# Substitutions in a nanobody against Aquimarina isopentenyldiphosphate isomerase

The nanobody covers a patch of Aquimarina isopentenyldiphosphate isomerase formed mainly by the C-terminal helix, the short tail after it and a neighbouring strand. The helix presents alanines, leucines and a histidine, and the strand carries an arginine. All structures and binding effects here come from computation rather than measurement, so they may be mistaken.

Target sequence: MAGFFILLMADEFIDILNKDGTPTQTTALKSEAHKLGLFHKSVHLWIATPKKELIIQKRAANKDTFPDLWDVSVAGHIGAGEEAQQALIRETKEEIGIVVTKESLRFIGVRCSQKKPTLSIIDNEYQYLYIALLNLEVENCKLQREEVAELKAISIPSFEQKITKGNLTEFVPHGKDYYTLILAHINALFGS

Starting nanobody: QVQLQESGGGLVQAGGSLRLSCAVSGIDFSSEAFYWYRQAPGKQRELVAIINKNGKEYYADSAKGRFTISRDNTKNTVYLQMDNLKPEDTAVYYCNAYVRFREYWGQGTQVTVSS

The two are predicted to dock like this:
């Protein structure tokens, strides 16, 4: 009973989408959506700094999906009835202890992602992608240890080299197209 | 007053070409990157191309090999040359800039590609 209650308390309701990304007007638990492969919404935020670095997070070892891999600065599911920017503000505060405003978030697109991270999890998402340029020091962040094992700054040249050489095995497998898109937007911020 | 004004849209047959222009005022044009986005009815706005201040270009997969973004710093104008147009390119095309943490958008220009 306690174990089932804890799992249910950690779970969340999310809005369910049709395969083409249009709303179904229904909700489900995130765990249920992952079991059945139901399409749903998530947010990704990439944080760049004035030092021309990208902030990346290492997923906690106990995560259900992609444990111990490097990922975007902040990512999370959009809750039922929640707007994408609301979800990002919430997740950024929860995961890394940083308060951001809607004005600091630049929307850069929506991607459809279909993954099967484990034999029992089917993760079909429409990912709402954002970037922000923030004067952030990693040592000042407060990590939610259940979600984030580590946060670090990687130089943009180092990130670009990993993409061009296909050396992304330590990263969540979003695909070369995804990382190339992110790099293009980050480079545009700095004019390189 | 930052202003982005698109022009050059219209009706064209599949396989045809159009050149879009975006006239920019109110910012230091040569120091900024510029973006073309498009939005078809009922769909999310999607990136088409980026040109940074150094002239480096990025293209979405749907645009690669057919579209060319360019800039003329003497005319403060960004261009999108669209070749081999397809019906799925039908959309409102928007010029965009991101300057000192603020987004600026043009009003858009309609491109309609008939089959």
């Amino acid at each position: 009973m306690a174990g089932f209650f804890i799992l249910l308390m950690a779970d969340e309701f999310i809005d369910i989408l049709n395969k083409d990304g249009t709303p179904t007007q229904t909700t489900a638990l995130k765990s249920e959506a992952h079991k059945l492969g139901l399409f749903h919404k998530s947010v990704h935020l990439w944080i760049a700094t004035p030092k021309k670095e990208l902030i990346i997070q290492k997923r906690a070892a106990n995560k259900d999906t992609f444990p111990d891999l490097w990922d975007v600065s902040v990512a999370g599911h959009i809750g039922a009835g929640e707007e994408a920017q609301q979800a990002l503000i919430r997740e950024t505060k929860e995961e890394i202890g940083i308060v951001v405003t809607k004005e600091s978030l630049r929307f850069i697109g929506v991607r459809c992602s279909q993954k099967k991270p484990t034999l029992s999890i089917i993760d079909n998402e429409y990912q709402y992608l954002y970037i922000a340029l923030l004067n952030l020091e990693v040592e000042n962040c407060k990590l939610q240890r259940e979600e984030v094992a580590e946060l670090k700054a990687i130089s943009i040249p180092s990130f670009e080299q990993k993409i061009t050489k296909g050396n992304l095995t330590e990263f969540v497998p979003h695909g070369k197209d995804y990382y190339t898109l992110i790099l293009a937007h980050i480079n545009a911020l700095f004019g390189s | 007053q930052v202003q982005l004004q698109e022009s050059g849209g219209g009706l064209v047959q599949a396989g045809g070409s159009l050149r879009l222009s975006c006239a920019v005022s109110g910012i230091d044009f040569s120091s900024e990157a510029f973006y073309w986005y498009r939005q078809a009815p009922g769909k999310q706005r999607e990136l088409v191309a980026i040109i940074n201040k150094n002239g480096k270009e990025y293209y979405a997969d749907s645009a690669k090999g057919r579209f060319t973004i360019s800039r003329d710093n003497t005319k403060n104008t960004v261009y999108l040359q669209m070749d081999n147009l397809k019906p799925e390119d039908t959309a409102v095309y928007y010029c965009n800039a991101y300057v000192r943490f603020r987004e600026y958008w043009g009003q858009g220009t309609q491109v309609t590609v008939s089959s």

Residues are numbered sequentially along each chain, without an antibody scheme. Every substitution is in the binder, and each mutant is made from and compared with the reference, the best design so far.

Mutant 1. The substitution p.Tyr58Val shortens a CDR2 side chain that lies against Thr180, Leu181 and Ala184 of the target helix. Predicted affinity decreases sharply. No reliable complex is modelled, perhaps because valine cannot span the surface that the ring covers.

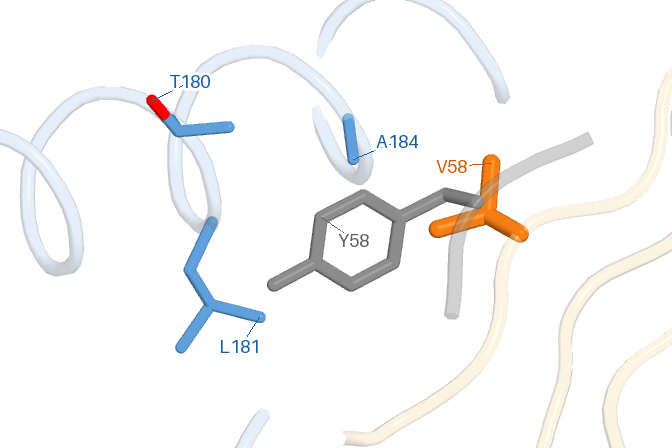
Substitution p.Tyr58Val, with the old side chain gray, the new one orange, and target Thr180, Leu181 and Ala184 blue. These views use one predicted model apiece and draw its polar contacts as dashes; the text follows the consensus of the predictions, so the two can differ.

Mutant 2. In CDR2, p.Asn52Tyr replaces a residue that touches target Gly191 and hydrogen-bonds to the backbone of target Ser192. The change is expected to help, and this mutant becomes the reference. Tyrosine bonds to the backbone of target Ala184 and rests on Asn187, Ala188, Gly191 and Ser192. Reaching both helix and tail probably explains the gain.

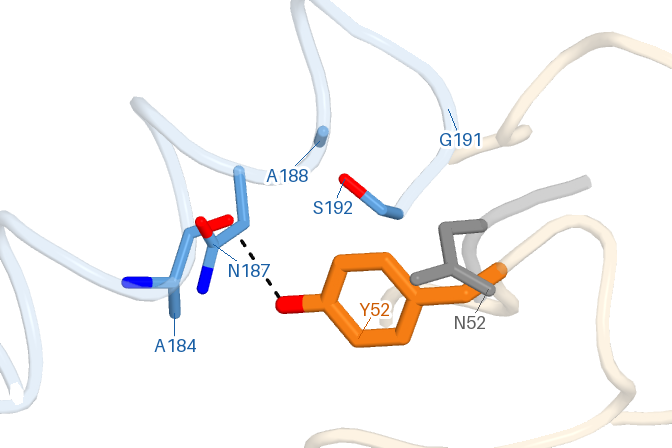
Substitution p.Asn52Tyr beside target Ala184, Asn187, Ala188, Gly191 and Ser192.

Mutant 3. In CDR3, p.Phe101Asp puts a carboxylate in place of a ring that leans on target Leu133. This is expected to be a much weaker binder. Its placement is uncertain, but a charge plausibly makes a poor partner for leucine.

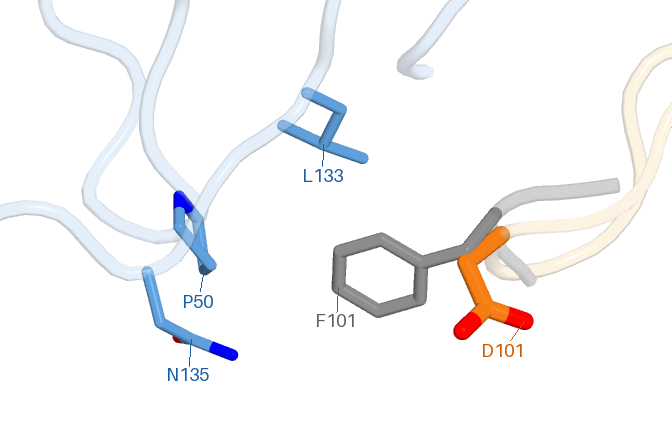
Substitution p.Phe101Asp, overlaid on the reference pose, near target Pro50, Leu133 and Asn135.

Mutant 4. Here p.Tyr58Ser removes the ring on target Leu181 and Ala184, while p.Phe101Ile removes the one on target Leu133. The pair underperforms badly in silico. No dependable pose emerges, and although lost aromatic packing is a likely cause, the two effects cannot be separated.

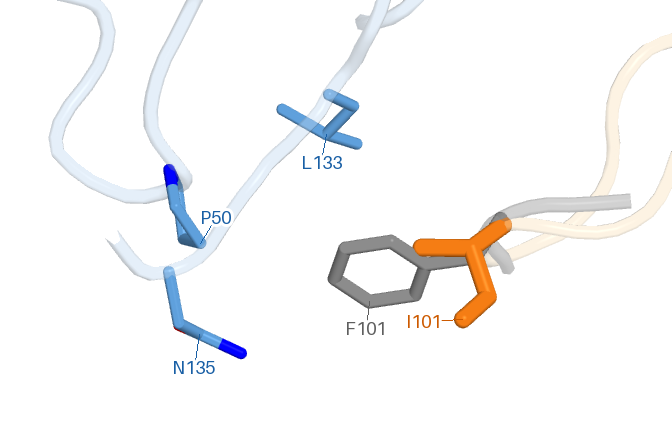
Substitution p.Phe101Ile, overlaid on the reference pose, near target Pro50, Leu133 and Asn135.

Mutant 5. With p.Phe101Arg, the ring against target Leu133 gives way to a long, positive side chain. A large decrease in predicted affinity follows. The nanobody has no settled position, suggesting that in this background nothing makes up for the phenylalanine contact.

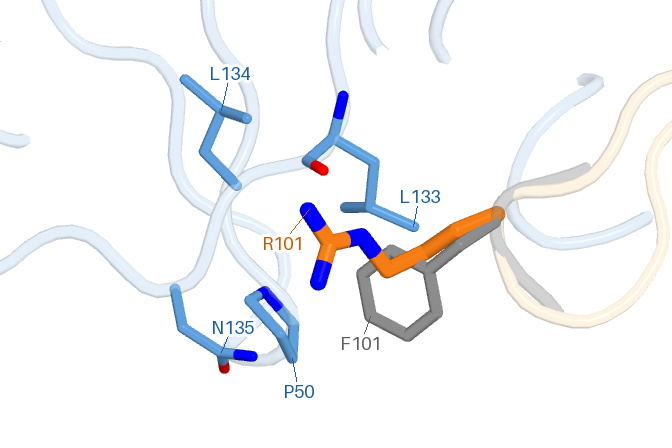
Substitution p.Phe101Arg, overlaid on the reference pose, near target Pro50, Leu133, Leu134 and Asn135.

Mutant 6. The substitution p.Phe101Trp enlarges the aromatic group that meets target Leu133. It is expected to hurt considerably. There are no trustworthy contacts to inspect, but aromatic character alone seems insufficient, and the indole may be too bulky.

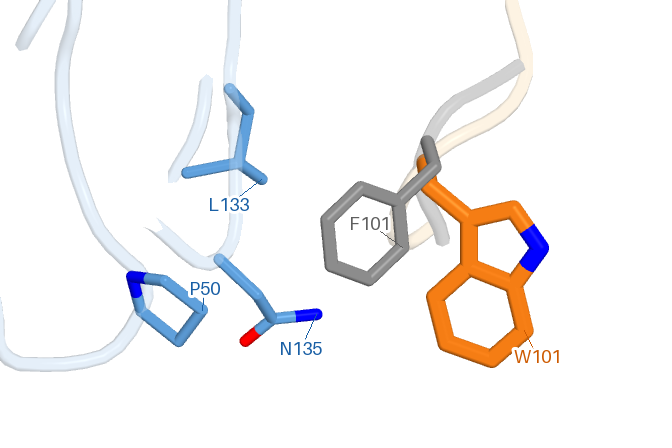
Substitution p.Phe101Trp, overlaid on the reference pose, near target Pro50, Leu133 and Asn135.

Mutant 7. Two CDR3 residues change: p.Tyr98Gln replaces a ring touching target Arg106, Leu133 and Leu189, and p.Glu103Arg reverses a charge that forms a salt bridge with that same arginine. Predicted affinity decreases steeply. The complex cannot be modelled with confidence. Repulsion between the arginines and loss of the ring could both contribute.

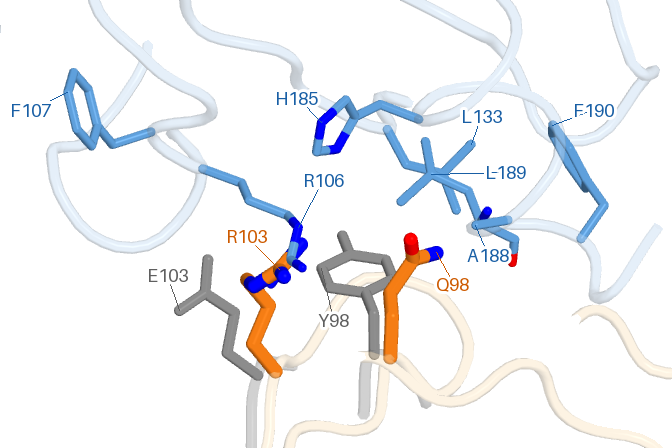
Substitutions p.Tyr98Gln and p.Glu103Arg, overlaid on the reference pose, near target Arg106, Leu133 and Leu189.

Mutant 8. This mutant combines p.Phe101Arg, at the contact with target Leu133, and p.Glu103Asp, which shortens the acid paired with target Arg106. It outperforms the reference in silico, and both substitutions are carried forward. Binder Arg101 lies against target Ser104, binder Asp103 keeps the salt bridge, and binder Tyr35 gains a hydrogen bond to target Arg106. Since p.Phe101Arg alone is unfavourable, the shorter acid may let CDR3 settle in a way that accommodates it.

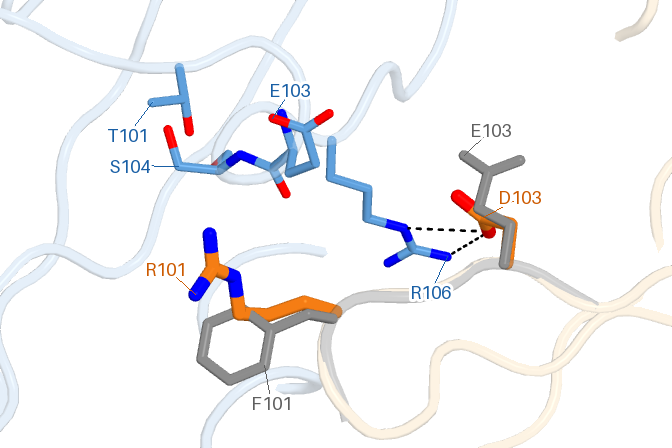
Substitutions p.Phe101Arg and p.Glu103Asp, with the earlier binder overlaid on the new pose, near target Thr101, Glu103, Ser104 and Arg106.

Mutant 9. The substitution p.Tyr98Glu introduces an acid where the ring rests on target Arg106 and Leu189. The result is expected to be a far weaker binder. No convincing pose is found. Despite the nearby positive charge, this site probably needs a broad packing surface more than another carboxylate.

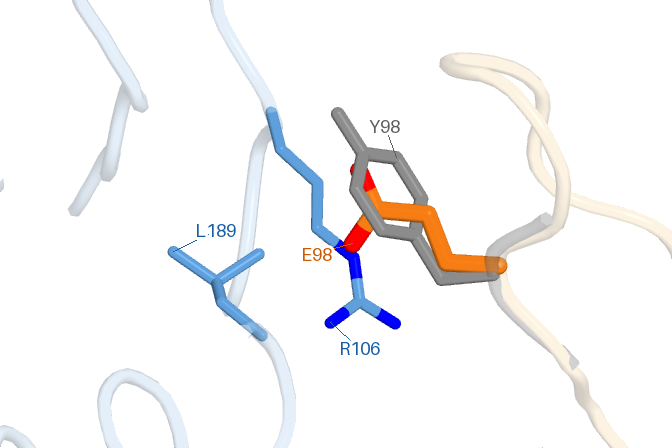
Substitution p.Tyr98Glu, overlaid on the reference pose, near target Arg106 and Leu189.

Mutant 10. Here p.Tyr58His alters the ring on target Ala184, and p.Asp103Asn neutralises the partner of target Arg106. Together they are expected to hurt greatly. Histidine still touches Ala184, while asparagine hydrogen-bonds to target Arg106 and the backbones of target Glu103 and Leu105. However, the salt bridge disappears, along with the hydrogen bond from binder Tyr35 and the contact from binder Arg101. Neutral bonds may be a poor exchange for the charge pair, though the histidine could share responsibility.

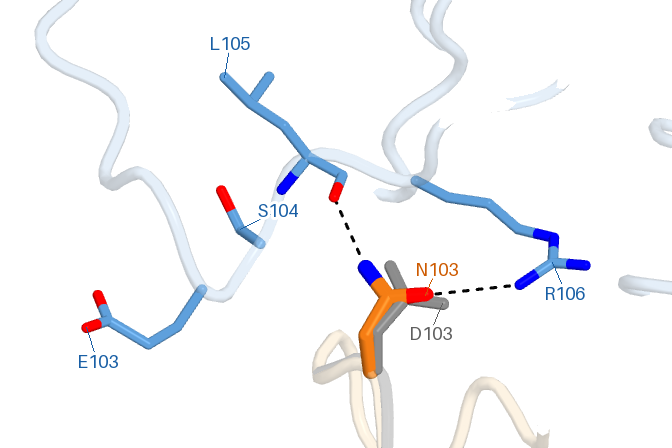
Substitution p.Asp103Asn, with the earlier binder overlaid on the new pose, near target Glu103, Ser104, Leu105 and Arg106.

Mutant 11. In CDR1, p.Ala33Asp adds charge to a position that grazes target Ala188, while p.Tyr58Phe removes the hydroxyl from the ring on target Ala184. Predicted affinity decreases markedly. The binding geometry is unresolved. An acid beside a nonpolar helix face may be costly, as may the missing hydroxyl.

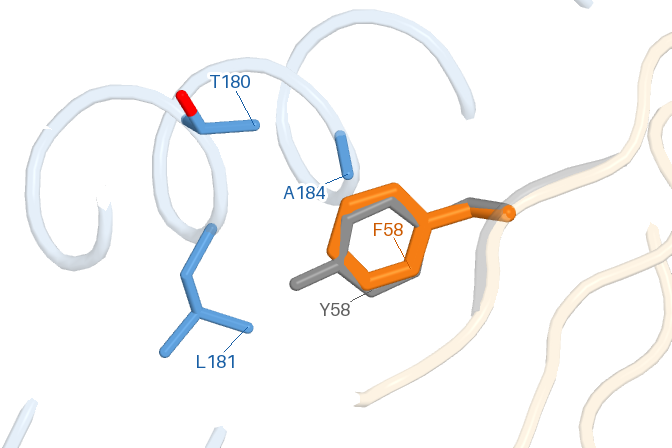
Substitution p.Tyr58Phe, overlaid on the reference pose, near target Thr180, Leu181 and Ala184.

Mutant 12. The reversion p.Arg101Phe replaces the arginine on target Ser104 while retaining binder Asp103. It underperforms in silico. Phenylalanine returns to target Leu133, and binder Tyr35 loses its contact with target His185. Arginine is thus preferred alongside binder Asp103 and phenylalanine alongside binder Glu103, which suggests that the two positions are coupled.

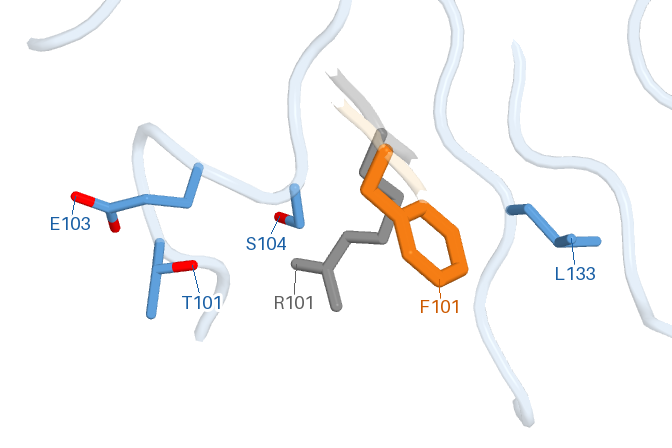
Substitution p.Arg101Phe among target Thr101, Glu103, Ser104 and Leu133.

Mutant 13. The substitution p.Ile50Pro changes a CDR2 contact with target Ala184, and p.Tyr98Leu changes the ring on target Arg106 and Leu189. A much weaker binder is expected. No reliable arrangement is obtained. Proline may distort the binder's strand, and leucine lacks a flat face to offer the arginine.

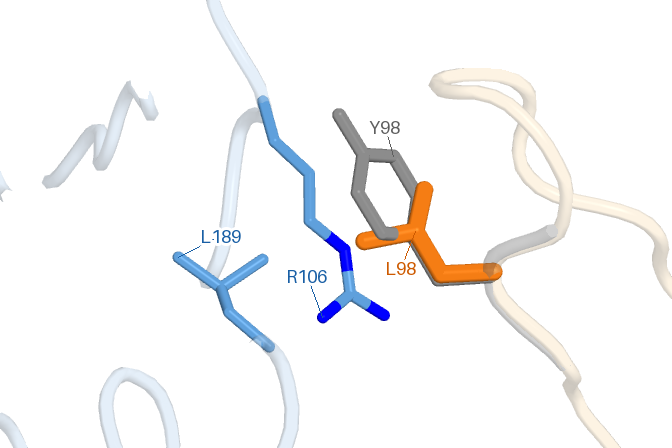
Substitution p.Tyr98Leu, overlaid on the reference pose, near target Arg106 and Leu189.

Mutant 14. Two tyrosines are exchanged: p.Tyr35Phe affects the CDR1 residue bonded to target Arg106, and p.Tyr52Trp the one bonded to the backbone of target Ala184. In silico, the mutant underperforms by a wide margin. Its pose is doubtful. Either lost hydroxyl, or the bulk of tryptophan, might be the cause.

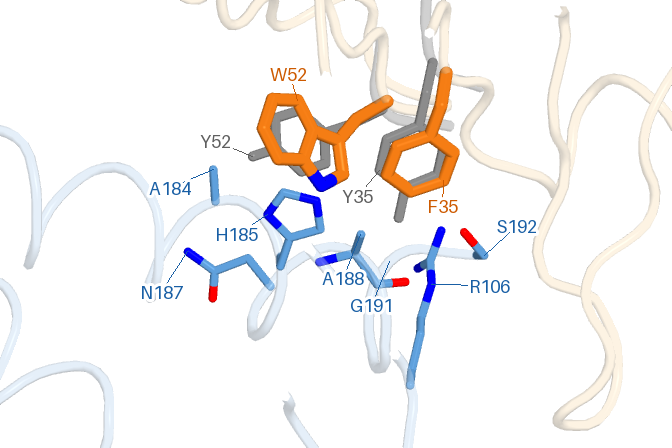
Substitutions p.Tyr35Phe and p.Tyr52Trp near target Arg106, Ala184, His185 and Ala188.

Mutant 15. The reversion p.Tyr52Asn removes the ring that contacts target Ala184, Asn187, Ala188 and Ser192, and p.Lys53Ser shortens its neighbour, which touches target Gly191. Predicted affinity increases, making this the reference. Binder Asn52 meets target Ala188, and binder Ser53 hydrogen-bonds to the backbone of target Gly191. Binder Ala33 and Ile50 regain contacts with the helix, and binder Lys56 forms a salt bridge with target Glu160. Smaller side chains may seat CDR2 more closely, though neither substitution is tested alone in this background.

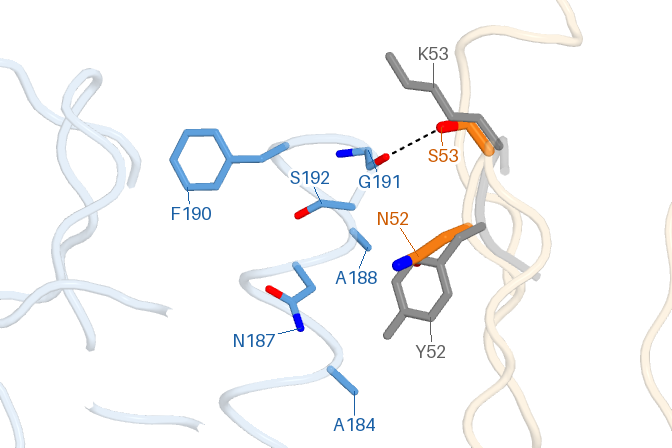
Substitutions p.Tyr52Asn and p.Lys53Ser near target Ala184, Ala188, Gly191 and Ser192.

Mutant 16. Here p.Asn52Ser trims the residue on target Ala188, and p.Ser53Asp replaces the one bonded to target Gly191. The combination is expected to hurt. Aspartate touches the tail and hydrogen-bonds to target Ser192, but binder Ser52 makes no consistent contact. Lost packing or the cost of desolvating an acid may outweigh the new bonds.

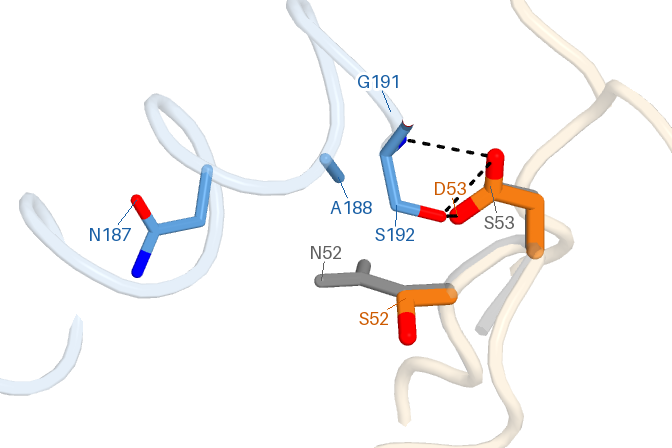
Substitutions p.Asn52Ser and p.Ser53Asp near target Asn187, Ala188, Gly191 and Ser192.

Mutant 17. The substitution p.Tyr35Leu replaces a residue that hydrogen-bonds to target Arg106 and nestles against it, His185 and Ala188. Predicted affinity decreases greatly. Leucine only brushes target Arg106 and His185, so tyrosine's reach and hydroxyl probably serve to link the target's strand and helix.

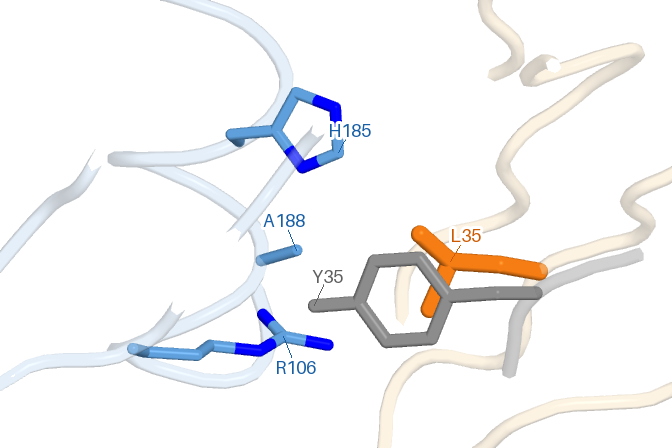
Substitution p.Tyr35Leu beside target Arg106, His185 and Ala188.

The best design is mutant 15, which is expected to be a far stronger binder than the starting nanobody. It carries p.Lys53Ser, p.Phe101Arg and p.Glu103Asp, with position 52 back at asparagine.

Final sequence: QVQLQESGGGLVQAGGSLRLSCAVSGIDFSSEAFYWYRQAPGKQRELVAIINSNGKEYYADSAKGRFTISRDNTKNTVYLQMDNLKPEDTAVYYCNAYVRRRDYWGQGTQVTVSS

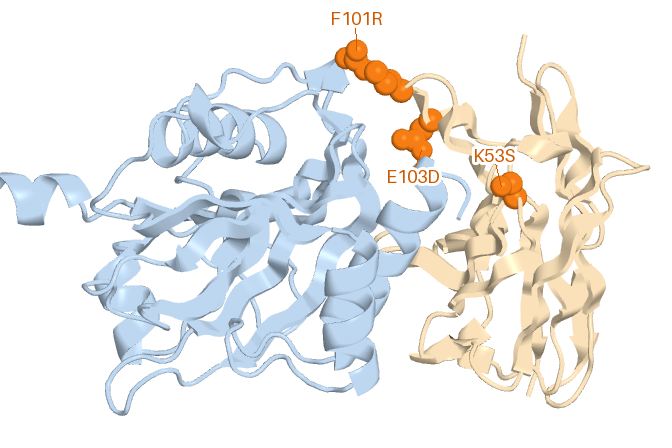
The final complex, with the target pale blue, the binder pale orange and side chains that differ from the start as orange spheres.

The predictions favour a binder that surrounds target Arg106 while covering the C-terminal helix. Around the arginine, binder Tyr35 supplies a ring and a hydrogen bond, Asn96 another hydrogen bond, Tyr98 a broad packing face and Asp103 a negative charge, best paired with Arg101. Along the helix, the favoured binder keeps Tyr58 and the nonpolar Ala33, Leu47 and Ile50. Near the tail, it does best with compact, neutral, polar Asn52 and Ser53.

The predictions disfavour small aliphatic residues at binder positions 35 and 58, an acid at 98, and replacing Phe101 while 103 remains glutamate. Removing the negative charge at 103, placing an acid at 33 or 53, or putting proline at 50 also looks unfavourable, although that evidence comes only from paired substitutions.